The target is the transcriptional regulator WhiB, shown here as a sequence that may be one domain of it: MFTEELRVRDPWKQYANCLGVDPDLFFPERGASTKEAKRVCGACVVRSECLEYALANGEKFGIWGGMSERERRRVRRERAEARREASESATA
The binder is a nanobody, numbered sequentially along the chain shown, and its starting design is: QVQLQESGGGLVQAGGSLRLTCALSERIFDDYSMGWFRQPPGKEREFVASLRGSIDRTHYTDSVKGRFTISRDNAENTLYLQMNSLKTEDTAVYYCAATDPFSRFREEYVKYWGQGTQVTVSS

Modelled complex:
Amino acid sequence: MFTEELRVRDPWKQYANCLGVDPDLFFPERGASTKEAKRVCGACVVRSECLEYALANGEKFGIWGGMSERERRRVRRERAEARREASESATA
Amino acid sequence: QVQLQESGGGLVQAGGSLRLTCALSERIFDDYSMGWFRQPPGKEREFVASLRGSIDRTHYTDSVKGRFTISRDNAENTLYLQMNSLKTEDTAVYYCAATDPFSRFREEYVKYWGQGTQVTVSS
Repeated sequence: MFTEELRVRDPWKQYANCLGVDPDLFFPERGASTKEAKRVCGACVVRSECLEYALANGEKFGIWGGMSERERRRVRRERAEARREASESATA
Repeated sequence: QVQLQESGGGLVQAGGSLRLTCALSERIFDDYSMGWFRQPPGKEREFVASLRGSIDRTHYTDSVKGRFTISRDNAENTLYLQMNSLKTEDTAVYYCAATDPFSRFREEYVKYWGQGTQVTVSS
């Protein structure tokens, strides 16, 4: 019954650098600095996985993978534009 | 889908103890921070205790410190809240909750809720 595939849904979460840090750092009040949170994320070996998780789930708050909500919104827009261009090429 | 099911609530006299259990339908405390909220009669739901991810870091609201203990059993895939020295003000519906391990353990960030179990403390 117990296999690694069945036991672990998001195995990267266990390696996140922020687990030992107060989560309030990554959920700053509006206008507060994000510099320290981004520094912690910058040292995280699973930064890319964390960002992709947040993008896929549409996370609207907090610093994920070193990116603010505003930065993640820009990434989603850029990817949506790229998908439209690829789809138009495949359809044509 | 993660599903949470509370049990162990009931009626107890002040000074007594109860142990709440939260069964998870899927494995893995390592993927979530888990905890308990409660809603007293006629009041807003409030934080009680949390257990953060794989690092076993616990937090308690001040009114329950020293009386309540949150713990988990990975083999049974369950979360516990041991409630000792119960007071009438501990009367509430108790909810099991799960958030991402990186998030604040606050109501607005909860991804999965249990249905609630009633705890009633009589004097």
No laboratory measurements stand behind what follows: every structure and every effect on binding is a computational prediction.

Versus the running best, here the starting design, the variant with S54->L and P101->I is probably the stronger binder, by a large predicted margin. Position 54 is in CDR2, where the original serine only grazes the target's L19. The new leucine packs against the target's K13 and L19. In CDR3, P101 packs on the same two residues, and I101 keeps only L19. A plausible reason for the gain is the larger greasy surface at position 54, but the two substitutions come together, so neither can be credited alone. Both are carried forward.

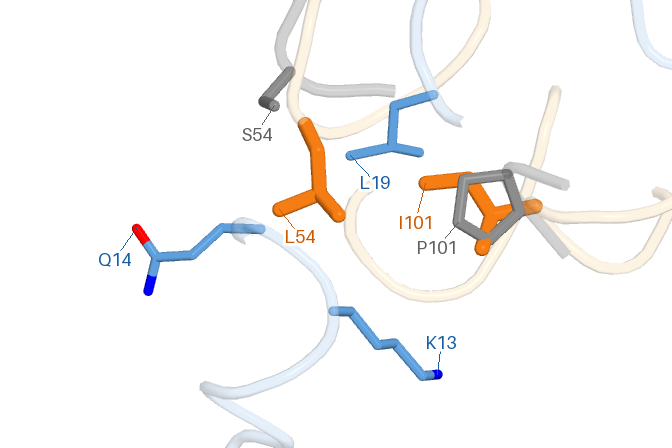
S54->L and P101->I on the binder, old side chains gray and new ones orange, beside the target's K13, Q14 and L19 in blue. Each close-up shows one of several predicted models, with close polar atoms joined by dashes; a bond that most other predictions lack is treated as absent in the text.

Variant R27->F with D100->S on the binder; predicted affinity is greatly decreased relative to the running best. R27, in CDR1, makes only light contact with the target's R7 and R9. D100, in CDR3, does more: it hydrogen-bonds to the target's Y53 and packs on Y53 and W64, although it also sits near the target's E59, which carries the same negative charge. The model finds no dependable placement for the variant, so its new contacts can't be read. Losing D100's interactions may contribute, but the pair isn't separated.

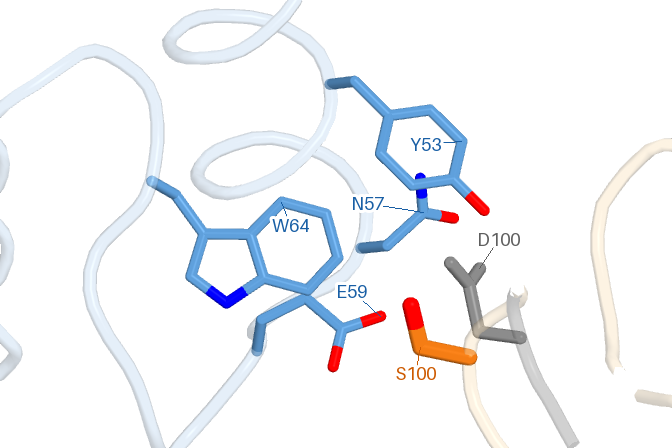
D100->S on the binder, near the target's Y53, N57, E59 and W64.

When you put S103->I into the binder, predicted affinity for the target falls a long way. S103 is in CDR3, lightly touching the target's P23, F27 and W64. Isoleucine might look at home beside such greasy neighbors, yet the predicted complex is too uncertain to show where it goes. The contacts therefore don't explain the result. Note the setting, though: the neighboring residue at this point is R104, a long, charged side chain.

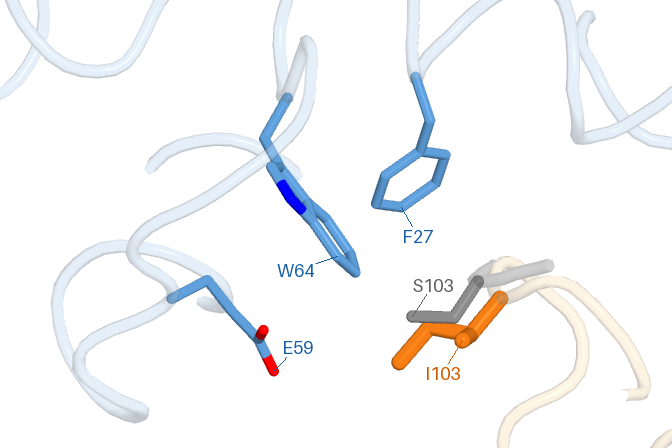
S103->I on the binder, near the target's F27, E59 and W64.

This binder carrying Y109->I is predicted to underperform the running best in binding the target. Y109, in CDR3, packs on two aromatic target residues, F27 and F61. I109 still packs on F61 but loses F27. The likely reason is that isoleucine lacks the broad aromatic ring that lets tyrosine cover both.

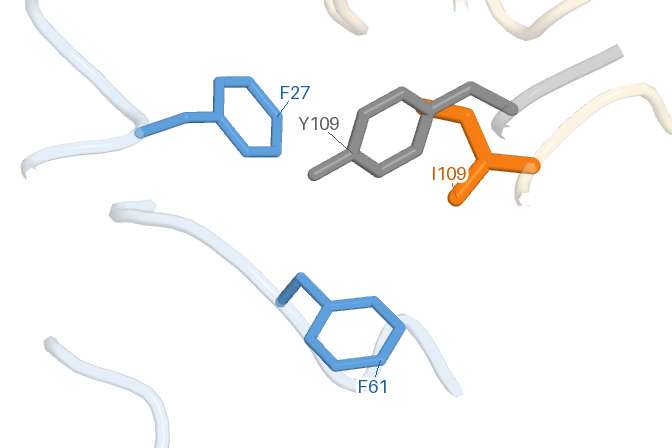
Y109->I on the binder, beside the target's F27 and F61.

With D30->I, the predicted association of this binder with the target seems to deteriorate. D30, in CDR1, lies lightly against the target's R9 and K13, both positively charged; I30 instead brushes V8. Elsewhere the picture is mixed. The binder's D31 swaps a salt bridge with K13 for a hydrogen bond to the backbone of R9, D100 gains a salt bridge with K13, and F102 stops packing on Y53. Removing a negative charge from a positive patch is one reasonable explanation.

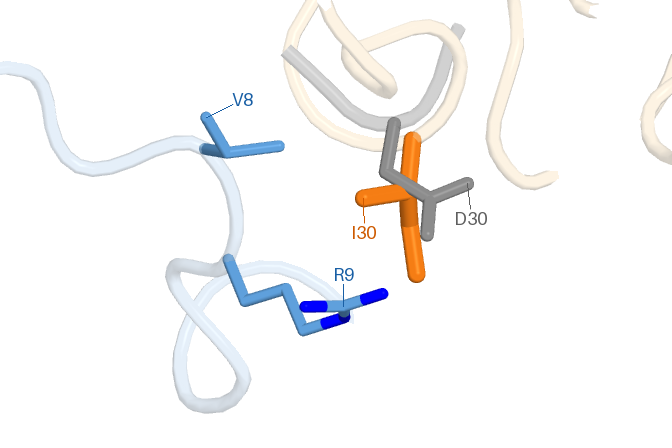
D30->I on the binder, near the target's V8 and R9.

It is binding to the target that is assessed for the R104->T variant; the variant is predicted to bind more strongly than the running best. R104, in CDR3, packs on the target's P23, D24 and F27 and forms a salt bridge with D24. T104 keeps all three packing contacts and replaces the salt bridge with a hydrogen bond to D24. Nearby, S103 now packs on F27, and R106 gains a salt bridge with the target's E29. Perhaps the smaller polar side chain serves D24 while crowding its neighbors less. T104 is carried forward.

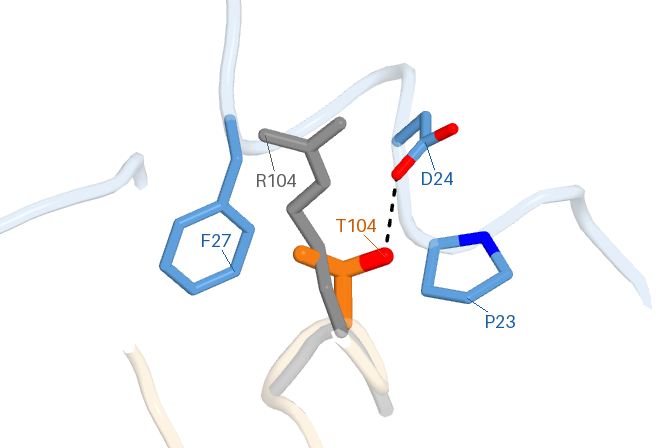
R104->T on the binder, beside the target's P23, D24 and F27.

Versus the running best, the S103->Y and T104->R variant is probably the weaker binder, with a large predicted loss. The serine it replaces packs on the target's F27, while T104 packs on P23, D24 and F27 and hydrogen-bonds to D24. No reliable pose emerges for the variant. Two adjacent small residues become two large ones, so crowding is a fair suspicion, but the substitutions aren't tested apart.

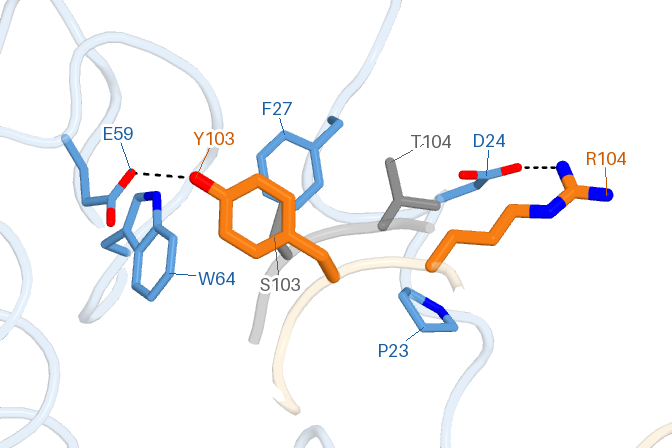
S103->Y and T104->R on the binder, with the target's P23, D24, F27, E59 and W64.

Variant S103->R with Y109->N on the binder; predicted affinity is far below that of the running best. R103 still packs on the target's F27 and even adds a salt bridge with E59. N109, however, holds no lasting contact, so the packing of Y109 on F27 and F61 disappears. D100 also stops packing on Y53 and W64, and T104 leaves P23. The new salt bridge apparently doesn't make up for the lost packing, though the two substitutions can't be weighed separately.

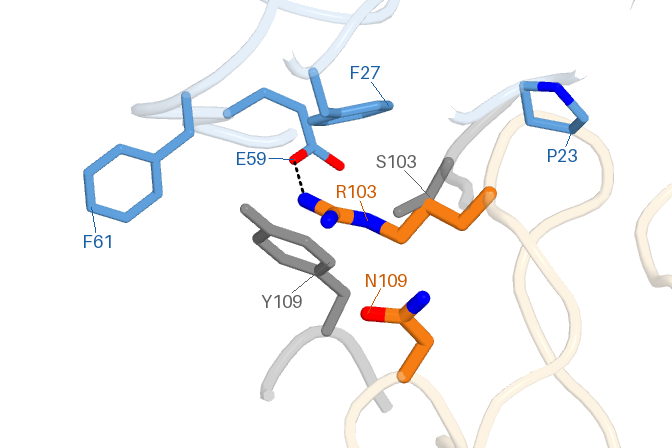
S103->R and Y109->N on the binder, with the target's P23, F27, E59 and F61.

When you put E26->D into the binder, predicted affinity for the target holds at about the same level. In the running best, E26 of CDR1 only lightly meets the target's R9, and D26 has no steady contact. R106 also loses its salt bridge with E29. Aspartate keeps the negative charge on a shorter side chain, which may be why so little changes. With no clear gain, E26 stays in the running best.

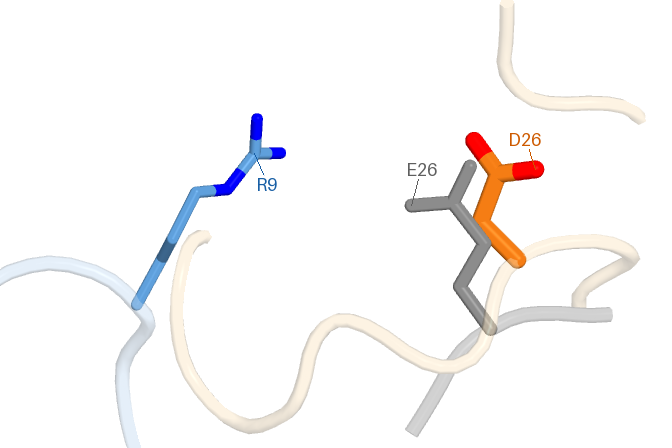
E26->D on the binder, near the target's R9.

This binder carrying T104->M and R106->K is predicted to underperform the running best by a wide margin. M104 still packs on the target's P23, D24 and F27 but can't keep the hydrogen bond to D24. R106 forms salt bridges with D24 and E29, and K106 forms neither. D100 gains a salt bridge with K13, while F102 loses Y53 and S103 loses F27. The shared theme is weaker polar contact with the target's acidic residues, but this pair alone doesn't say which substitution matters more.

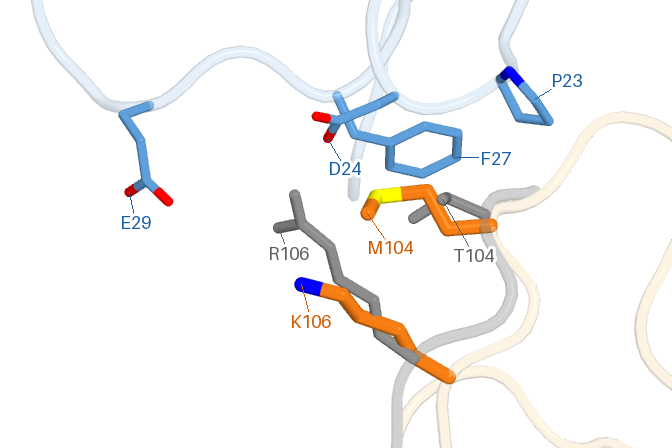
T104->M and R106->K on the binder, near the target's P23, D24, F27 and E29.

With D31->H and F102->H, the predicted association of this binder with the target seems to deteriorate severely. In CDR1, D31 forms a salt bridge with the target's K13, despite lying near the like-charged D10. In CDR3, F102 packs on seven target residues: W12, K13, A16, C18, L19, Y53 and W64. The variant's pose is too uncertain to interpret. Histidine is more polar than phenylalanine and lacks aspartate's negative charge, so either site could be at fault.

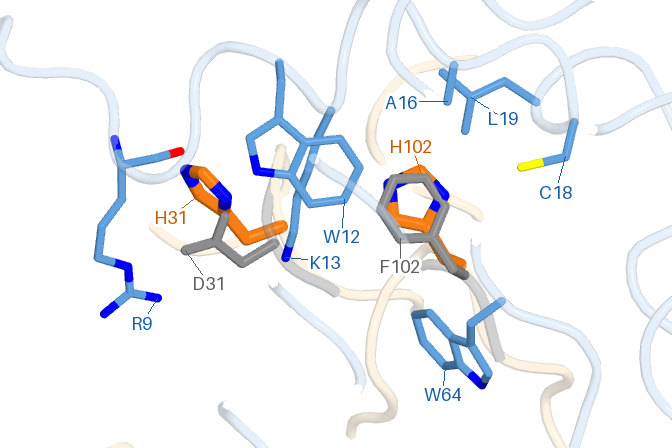
D31->H and F102->H on the binder, with the target's R9, W12, K13, A16, C18, L19 and W64.

It is binding to the target that is assessed for the F102->A and R106->I variant; the variant is predicted to bind far less strongly than the running best. Alanine is much too small to fill the space F102 occupies among its seven target neighbors, and isoleucine has no charge to pair with the target's D24 and E29. Both losses are plausible causes. The model offers no trustworthy arrangement that would tell them apart.

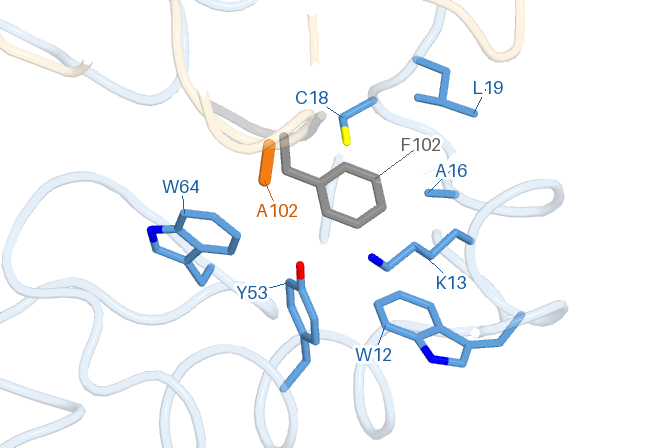
F102->A on the binder, laid onto the earlier design's pose, with the target's W12, K13, A16, C18, L19, Y53 and W64.

Versus the running best, the L54->E variant is probably the weaker binder, by a plain predicted margin. L54, in CDR2, packs on the target's K13 and L19. E54 gives up both and only skims Q14. Glutamate could in principle pair with K13, but no such salt bridge appears. Because this substitution stands alone, it supports the idea that a greasy side chain suits this position.

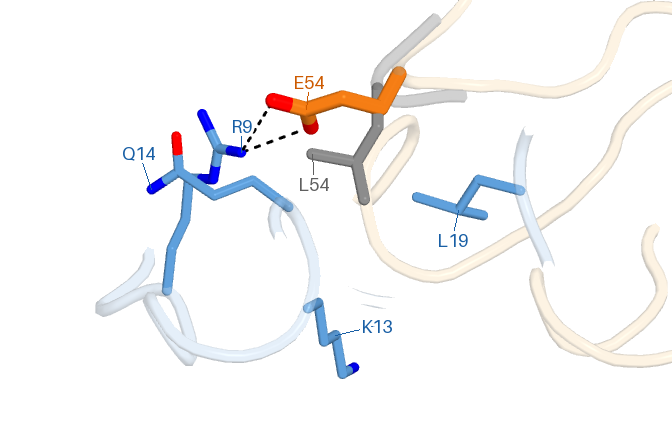
L54->E on the binder, near the target's R9, K13, Q14 and L19.

Variant R52->N with F102->M on the binder; predicted affinity is heavily decreased relative to the running best. R52, in CDR2, hydrogen-bonds to the backbone of the target's C18, L19 and V21 and packs on L19; the shorter N52 reaches nothing steadily. M102 keeps W12, K13 and W64 but loses A16, C18, L19 and Y53. Methionine is greasy but not aromatic, which may limit how well it replaces phenylalanine. The share of each substitution remains unknown.

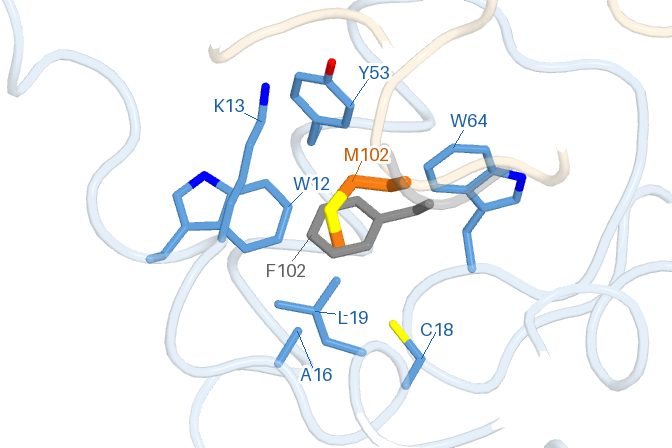
F102->M on the binder, with the target's W12, K13, A16, C18, L19, Y53 and W64.

When you put S33->V, L54->S and T104->R into the binder, predicted affinity for the target falls steeply. S33, in CDR1, has no steady target contact to lose. L54 packs on K13 and L19, and T104 packs on P23, D24 and F27 while hydrogen-bonding to D24. Two of the three substitutions restore residues of the starting design. The replacements can't be placed with confidence, so the drop belongs to the trio, not to any one member.

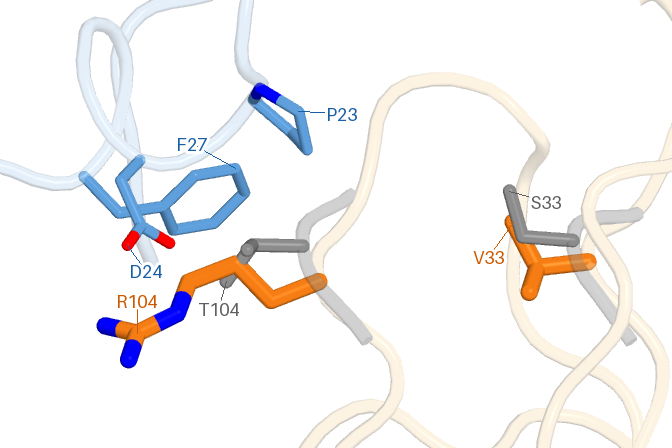
S33->V and T104->R on the binder, with the target's P23, D24 and F27.

This binder carrying E26->L, T104->Y and Y109->F is predicted to underperform the running best by a large margin. E26 lightly touches the target's R9, and leucine removes its negative charge. Y104 puts a bulky ring where a small threonine meets P23, D24 and F27. F109 keeps the aromatic ring of Y109 but drops its hydroxyl. With no settled pose and three substitutions at once, the cause stays open.

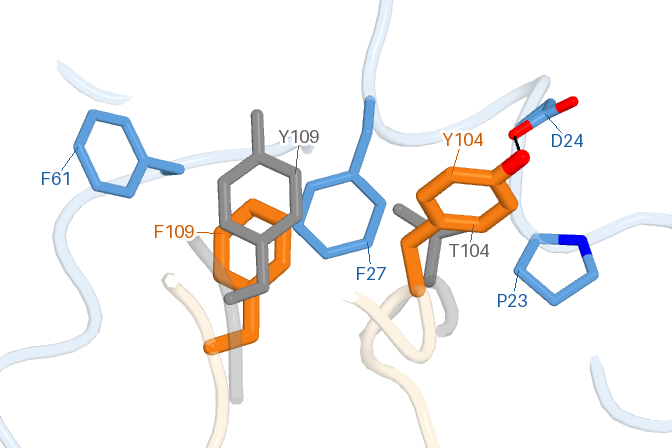
T104->Y and Y109->F on the binder, near the target's P23, D24, F27 and F61.

With D100->S, R106->Y and Y109->F, the predicted association of this binder with the target seems to deteriorate badly. D100 hydrogen-bonds to the target's Y53 and packs on Y53 and W64, R106 bridges to D24 and E29, and Y109 packs on F27 and F61. Two charged side chains vanish together, which may hurt, but the modelled complex is too unsure to confirm it or to isolate a culprit.

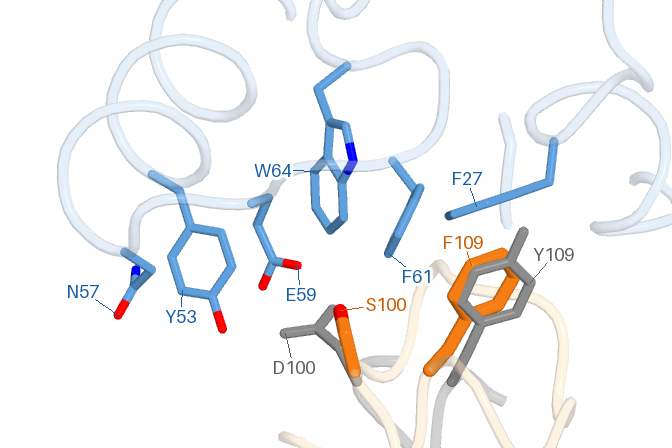
D100->S and Y109->F on the binder, with the target's F27, Y53, N57, E59, F61 and W64.

It is binding to the target that is assessed for the E26->D, I101->V and S103->I variant; the variant is predicted to bind more strongly than the running best. D26 now forms a salt bridge with the target's R9. V101 has no steady contact, where I101 had only a light one with K13 and L19. I103 packs on F27 and W64, while S103 packed on F27 alone. I28 also gains V8, though R52 loses its hydrogen bond to the backbone of L19 and D100 its packing on W64. Extra greasy contact at 103 may help. The same S103->I fared far worse alone beside R104, so its neighbors may matter, and no single substitution earns the credit. All three are carried forward.

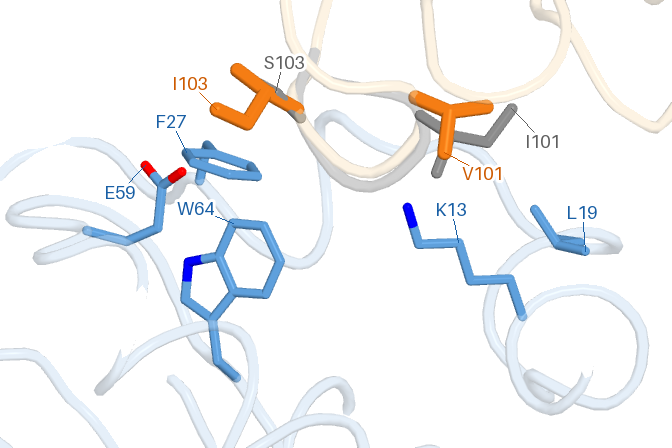
I101->V and S103->I on the binder, near the target's K13, L19, F27, E59 and W64.

Versus the running best, the R106->K variant is probably an equally good binder, as far as the prediction can tell. R106 forms salt bridges with the target's D24 and E29 and hydrogen-bonds to the backbone of F27. K106 keeps only the bridge to D24. The retained positive charge may be enough to hold affinity steady. R106 stays in place.

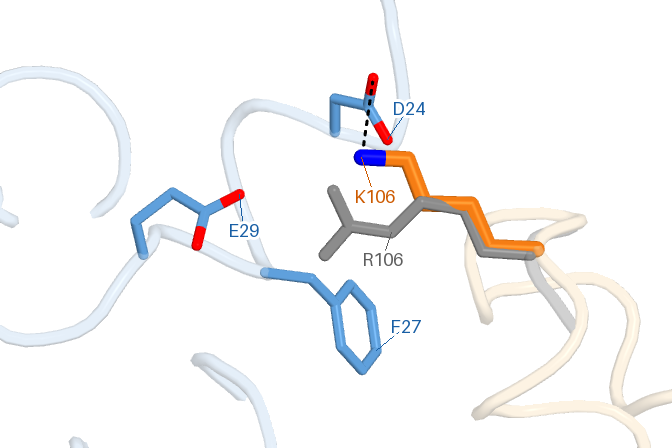
R106->K on the binder, near the target's D24, F27 and E29.

The overall best is therefore the design with D26, L54, V101, I103 and T104, predicted to bind far more strongly than the starting design: QVQLQESGGGLVQAGGSLRLTCALSDRIFDDYSMGWFRQPPGKEREFVASLRGLIDRTHYTDSVKGRFTISRDNAENTLYLQMNSLKTEDTAVYYCAATDVFITFREEYVKYWGQGTQVTVSS

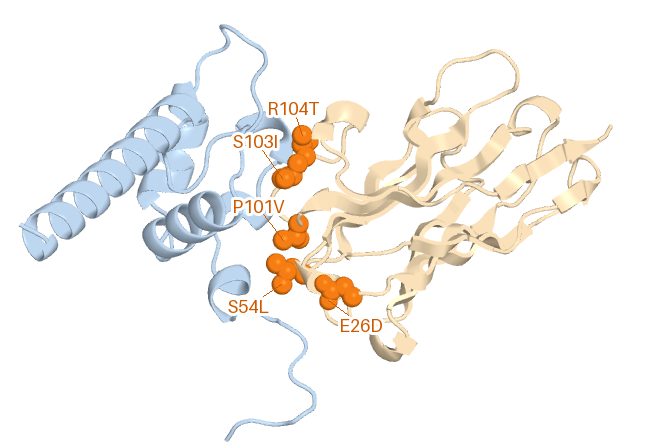
The whole final complex, target pale blue and binder pale orange, with the side chains that differ from the start as orange spheres.

What this target wants, as the predictions have it, is a greasy, aromatic core ringed by well-placed charges. F102 sits at the center, among W12, K13, A16, C18, L19, Y53 and W64. Histidine, alanine and methionine there all accompany large losses, always alongside another substitution, so keeping phenylalanine is favored but not proven. Y109 is best left as an aromatic that covers F27 and F61: isoleucine alone is worse, while phenylalanine is tested only in company. Position 54 favors a greasy side chain over glutamate, against K13 and L19.

Around that core, charge and size matter. Position 104 favors a small polar residue that can hydrogen-bond to D24; arginine, methionine and tyrosine all do worse, though only arginine is compared singly. Position 106 favors a positive charge facing D24 and E29, and lysine serves about as well as arginine. On the CDR1 side, negative charges at 26, 30 and 31 suit the target's R9 and K13, with aspartate and glutamate nearly interchangeable at 26. D100 and R52 look worth keeping for their hydrogen bonds, but they are never changed alone. Position 103 depends on its surroundings: isoleucine is favored beside T104, in a combined change, and disfavored beside R104. The changes to avoid are those that shrink the core, put bulk at 104, or strip charge from residues facing an opposite charge.